Biochemist: The target is the major allergen from Styela, possibly just one domain of it: MAFAGTYVLTGRVNYEKFAEASGATPEQIAKGKDVKPKTEITVNGDTYTVKRIFPNQTTTNTFTLGVPTELTLVEGKKAKATVTLEGGKLITQNENSKSVTELSGSELKETITFKGETMSRTSTRA

The starting binder is a nanobody: QVQLQESGGGSVQAGGSLRLSCVASGSDFSIGQVDWYRQAPGKQRELVAGIIYSGSTKYGDFVKGRFTISRDNAKNTVYLQMDSLKPEDTAVYYCAAFEYDESPGIVSYWGHGTQVTVSS

Predicted structure:
Amino acid sequence: MAFAGTYVLTGRVNYEKFAEASGATPEQIAKGKDVKPKTEITVNGDTYTVKRIFPNQTTTNTFTLGVPTELTLVEGKKAKATVTLEGGKLITQNENSKSVTELSGSELKETITFKGETMSRTSTRA
Amino acid sequence: QVQLQESGGGSVQAGGSLRLSCVASGSDFSIGQVDWYRQAPGKQRELVAGIIYSGSTKYGDFVKGRFTISRDNAKNTVYLQMDSLKPEDTAVYYCAAFEYDESPGIVSYWGHGTQVTVSS
């Protein structure tokens, strides 16, 4: 499947401004610049499993396209989201933000918008 | 877990003042970005004011300088000073806090609301 694979974060665009607007403190922004999580995606039909691997913890979420799902984030935090596939891109919609995930060659690009600010993250297939 | 509690609501005559408080508790979490929203019966919820960690603020157009949002980071508290209150300010006021998450995502926390009633 197109999105299936292992990816390592290689870059961000507009990270500091987005993080500040979305509630990050200066200390959190400084620490976040150095975080390079791995992302492992497994696909079975319309069901996706996304594992995010951080230095001190791992999150794993399984969702089915079009089905509202409660996602588990870092530190056990929760966020409700619905993921759809539109034009070959994964659209993640939750109450506060919208994300678009697309694959171009070996690069996974994740774009998130909150309160009019947009950040993107690029990860390279490992 | 972060929990939000609003206080300071009540009844006041037009032209009066109220100060709302939004206190975050339940962890050592520092409040980053906080909004106040209001919702009157039969209307959509609307932004009143927002403040980010550094102190920069935004206000809804209807505020017209009558309200001031501020924060006390040592107390994990955000305040909304409401002056020159009008009957049309009558609503339930909610605070919402936001936390950036590297997953990536925005986690939101909401209070239960406090009633503000402004009589002529």

Numbering runs sequentially along each chain, with no antibody scheme. Where does the nanobody sit?

Structural biologist: Its CDR3 lies between a target helix bearing Phe18 and Ser22 and strands bearing Leu73 and Phe114. Target Arg12, Arg52, Lys77, Lys115 and Arg121 supply positive charge, and CDR2 meets the helix at Glu20. All structures and binding effects here are computed and would need testing at the bench.

Biochemist: What does Q33R+I106V do?

Structural biologist: This mutant is a better predicted binder and becomes the working design. In CDR1, Gln33 only grazes the target, whereas Arg33 hydrogen-bonds to the backbone of target Ala21 and lies against Lys115 despite their like charges. In CDR3, Val106 keeps isoleucine's contacts, including target Phe18 and Phe114, and adds backbone hydrogen bonds to Asn94, Asn96 and Ser97. The smaller side chain may let the loop settle closer, though either substitution could be responsible.

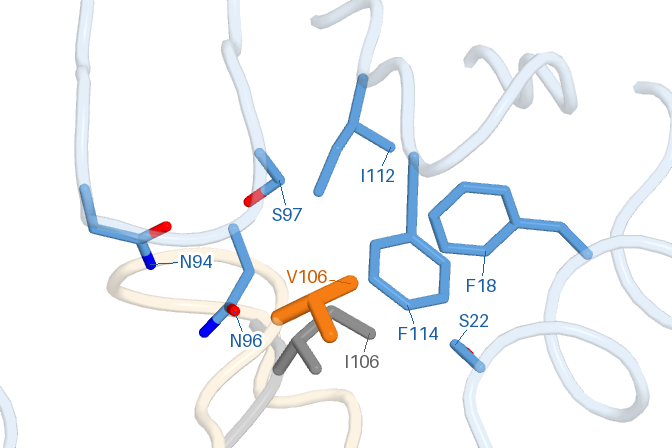
I106V near target Phe18, Asn96 and Phe114, with the old side chain gray, the new orange and target residues blue. Here and below, any dashes link polar atoms that lie close in one sampled model; some don't hold up in repeat predictions, and the text doesn't count them.

Biochemist: And F98Q+S103L, both in CDR3?

Structural biologist: That is computed to be strongly unfavorable. Binder Phe98 rests against target Asn96, Phe114 and Lys115, while glutamine retains only Phe114. Leu103 gains contact with target Arg52 but cannot complement its charge. Losing the broad aromatic face probably hurts.

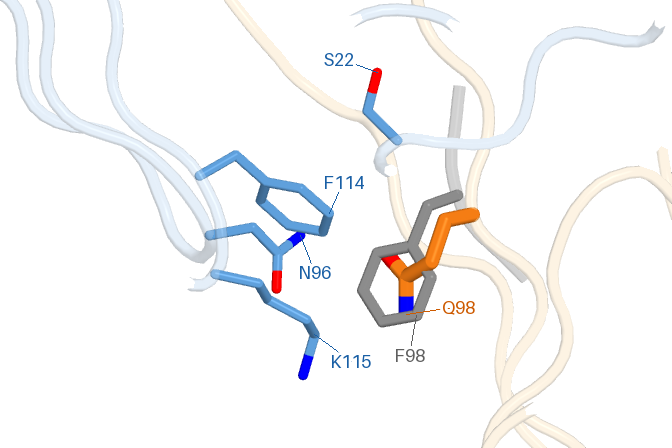
F98Q beside target Asn96, Phe114 and Lys115.

Biochemist: How about R33Y+Y100M?

Structural biologist: It is a poorer predicted binder. Tyr33 spreads over target Ala21, Ser22, Phe114 and Lys115 but loses arginine's hydrogen bond. In CDR3, Met100 keeps target Phe18 and Met119, trading Ile112 for Tyr15 and Ala19. The added packing may not repay the lost bond.

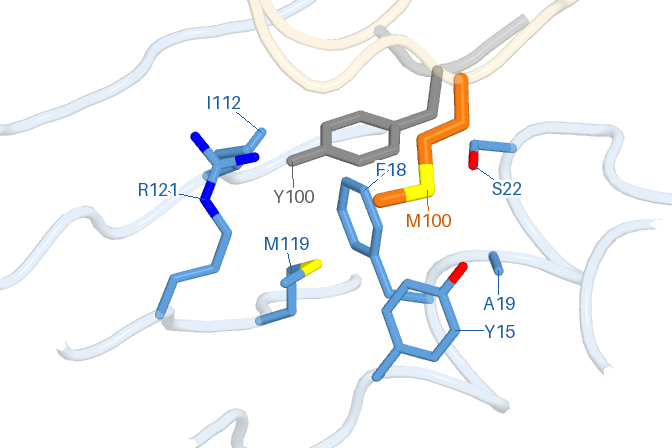
Y100M among target Tyr15, Phe18, Ala19 and Met119.

Biochemist: What happens with G32S+V106F?

Structural biologist: The mutant is a far poorer predicted binder, with no reliable placement on the target. Phenylalanine may overfill the space Val106 occupies by target Phe18 and Phe114. Alternatively, CDR1 may need the flexibility of Gly32, which hardly meets the target.

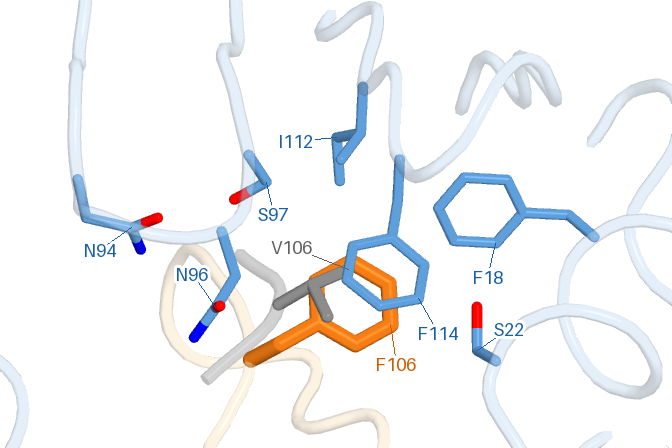
V106F with target Phe18, Ser22, Asn96 and Phe114.

Biochemist: And V106S+V107L?

Structural biologist: Predicted binding is essentially unchanged, so the working design stays. Ser106 gives up target Phe18 and some backbone hydrogen bonds but bonds to the backbone of Ser22. Leu107 keeps target Leu73 and Ala79 and adds Lys77. Gains and losses may cancel.

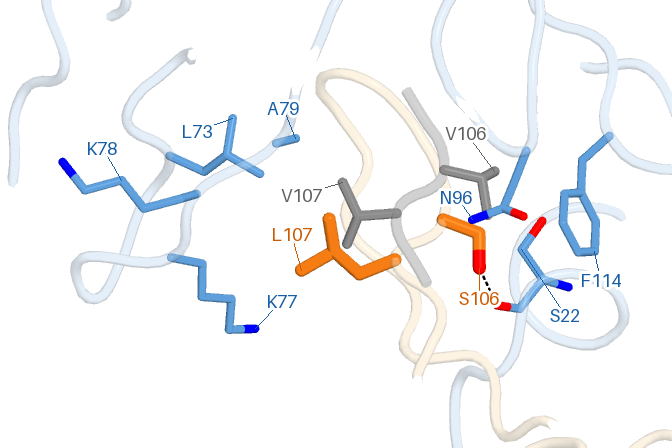
V106S+V107L near target Ser22, Leu73, Lys77 and Phe114.

Biochemist: What of R33Y+F98Y?

Structural biologist: The pair is computed to be very unfavorable. Tyr33 again lacks the hydrogen bond to target Ala21, and Tyr98 keeps Phe114 and Lys115 but loses Asn96. An extra hydroxyl may fit badly there, although the two effects cannot be separated.

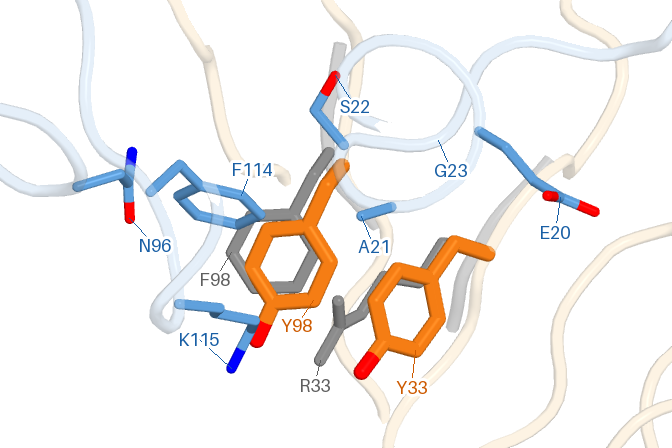
R33Y+F98Y beside target Ala21, Asn96, Phe114 and Lys115.

Biochemist: Then F98N+E99D?

Structural biologist: This is a much poorer predicted binder, and its position is uncertain. Asparagine removes the ring at binder position 98. Binder Glu99 both packs against target Lys77 and forms a salt bridge with it, so the shorter aspartate may also reach less well.

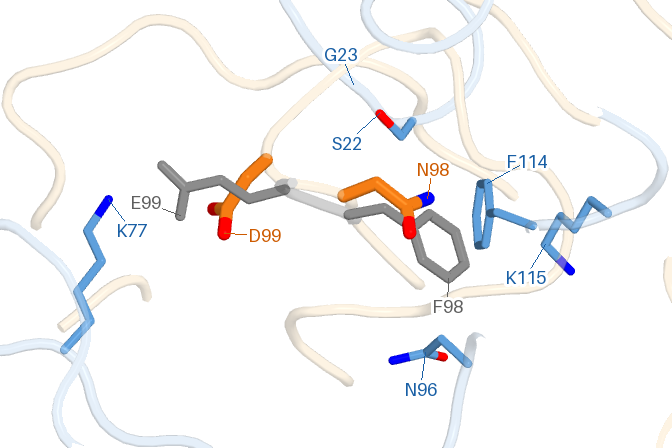
F98N+E99D laid onto the earlier design's pose, near target Lys77, Asn96 and Phe114.

Biochemist: How does S54G+V107D fare?

Structural biologist: It is computed to be highly unfavorable, and the nanobody shifts. Gly54 in CDR2 loses serine's light touch on target Glu20. Asp107 gives up valine's packing against target Leu73 and Ala79, a nonpolar patch that probably suits a carboxylate poorly.

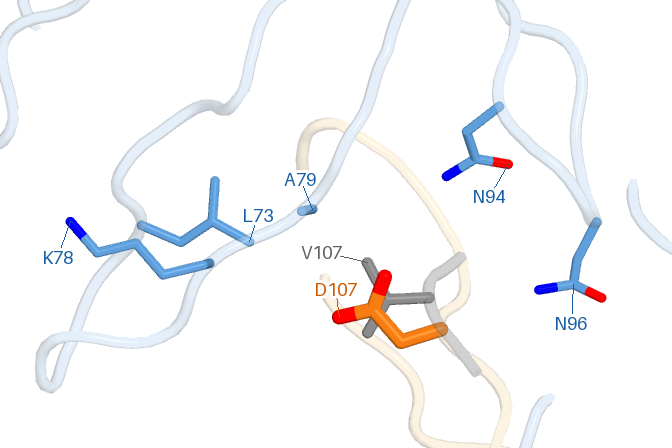
V107D near target Leu73, Lys78 and Ala79.

Biochemist: And D35M+E102Q?

Structural biologist: A far poorer predicted binder results, without a dependable pose. In the working design, Asp35 of CDR1 pairs with target Lys115, and Glu102 of CDR3 with target Arg12 and Arg121. Neutralizing both removes these salt bridges, a plausible cost on such a positive surface.

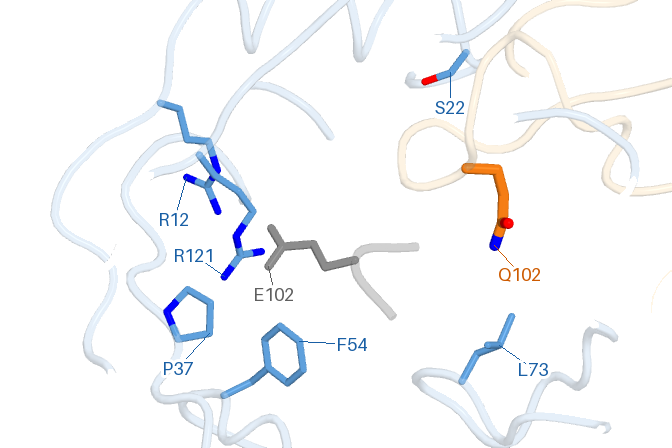
E102Q laid onto the earlier design's pose, near target Arg12, Phe54 and Arg121.

Biochemist: What about S103D+V107I?

Structural biologist: That is computed to be favorable, and both substitutions enter the working design. Where Ser103 only brushes the target, Asp103 forms a salt bridge with Arg52, hydrogen-bonds to Thr59 and contacts Leu73. Ile107 stays on target Leu73, exchanging Ala79 for Lys77. The new charge pair is an attractive explanation, but isoleucine may contribute.

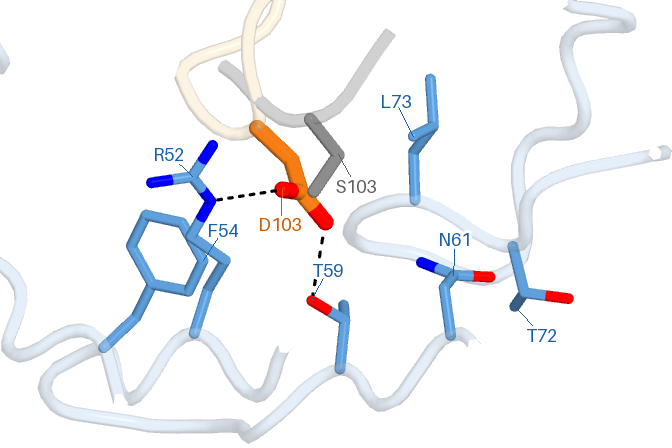
S103D beside target Arg52, Thr59 and Leu73.

Biochemist: What comes of Y100L+P104T?

Structural biologist: The mutant is a better predicted binder and takes over as the working design. Leu100 keeps target Phe18 and gains Ala19, while releasing Tyr15, Met119 and a backbone bond to Ser22. Pro104 makes little contact, whereas Thr104 nestles against target Leu71 and Leu73 and hydrogen-bonds through its backbone to Asn94. Binder Val106 also regains its bond to Asn94, suggesting a better-seated loop.

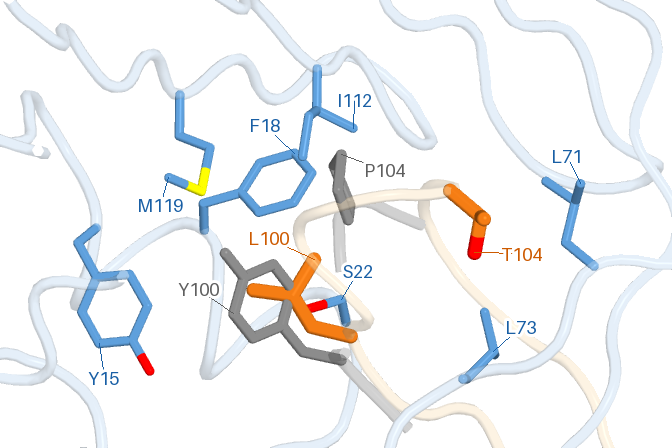
Y100L+P104T among target Phe18, Leu71 and Leu73.

Biochemist: And E99D+T104P?

Structural biologist: Here the effect is computed to be strongly unfavorable. Asp99 keeps the salt bridge to target Lys77 but no longer packs against it. Pro104 touches both target leucines yet loses the Asn94 bond, and binder Glu102 loses its salt bridge to target Arg121. These modest changes only partly explain so large a drop.

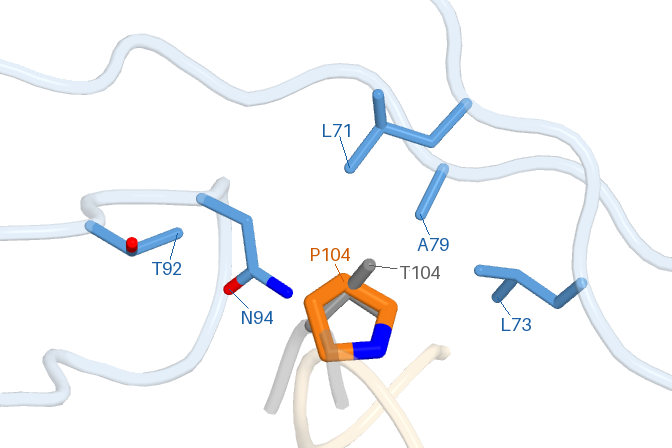
T104P with target Leu71, Leu73 and Asn94.

Biochemist: What does E102Y+G105M give?

Structural biologist: It is computed to be about neutral and is not carried forward. Tyr102 trades the salt bridges to target Arg12 and Arg121 for packing against Val35, Phe54 and Val74. Met105 reaches target Leu73 and Asn94, where glycine offers little. New packing may offset the lost charge pairs, so binder Glu102 seems replaceable in this combination.

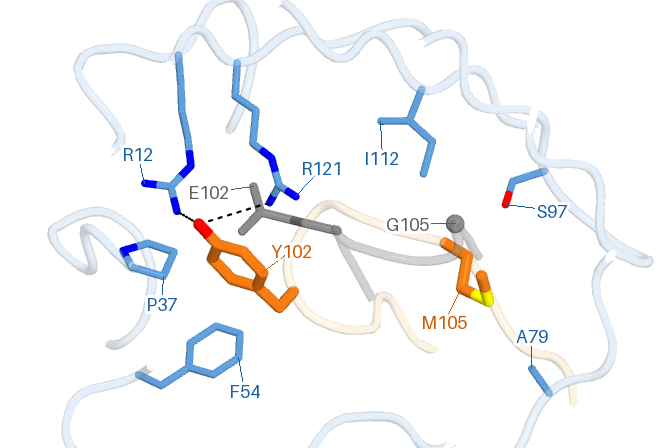
E102Y+G105M near target Arg12, Phe54, Ala79 and Arg121.

Biochemist: How about R33K+D101E?

Structural biologist: That makes a poorer predicted binder. Lys33 contacts target Ser22, Phe114 and Lys115 but, like tyrosine, misses the Ala21 hydrogen bond, so charge alone may not replace arginine. In CDR3, Glu101 stays on target Leu73 and gains a salt bridge to Lys77, while binder Asp103 loses one to target Arg121.

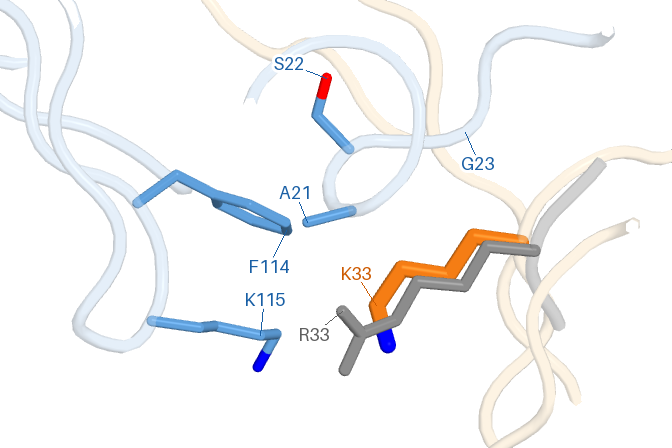
R33K beside target Ala21, Ser22, Phe114 and Lys115.

Biochemist: And G32F+S108G?

Structural biologist: The mutant is computed to be very unfavorable. Phe32 gains contact with target Thr25, but Gly108 in CDR3 loses serine's hydrogen bond to target Asn96. Binder Ser54 also loses its bond to target Glu20, and binder Arg33 leaves target Lys115, hinting that the bulky ring disturbs its neighbors.

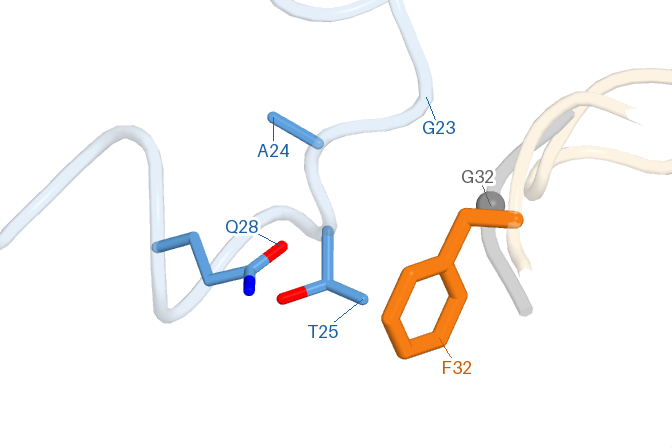
G32F near target Gly23, Ala24 and Thr25.

Biochemist: Which design comes out best overall?

Structural biologist: The one carrying Q33R+Y100L+S103D+P104T+I106V+V107I, a far better predicted binder than the start, with a confidently modelled interface: QVQLQESGGGSVQAGGSLRLSCVASGSDFSIGRVDWYRQAPGKQRELVAGIIYSGSTKYGDFVKGRFTISRDNAKNTVYLQMDSLKPEDTAVYYCAAFELDEDTGVISYWGHGTQVTVSS

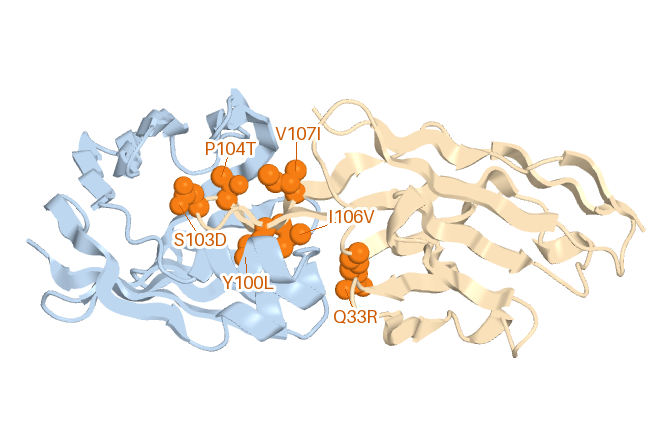
The final complex, with the target pale blue, the binder pale orange and side chains differing from the start as orange spheres.

Biochemist: So what does this target want from a binder?

Structural biologist: The predictions favor a CDR3 that combines compact packing with well-placed acids, though paired substitutions leave individual credit uncertain. On the binder, that means Phe98 against target Phe114, Leu100 and Val106 against Phe18, Thr104 against Leu71 and Leu73, and an aliphatic residue at 107 beside Leu73. Binder Glu99 pairs with target Lys77, Asp103 with Arg52 and Arg121, and Glu102 with Arg12 and Arg121, although new packing may substitute there. Hydrogen bonds from binder Arg33, Ser54 and Ser108 reach target Ala21, Glu20 and Asn96, respectively.

The predictions argue against replacing binder Gly32, Arg33 or Phe98, shortening Glu99, neutralizing Asp35 and Glu102 together, or putting a bulky ring at 106 or an acid at 107.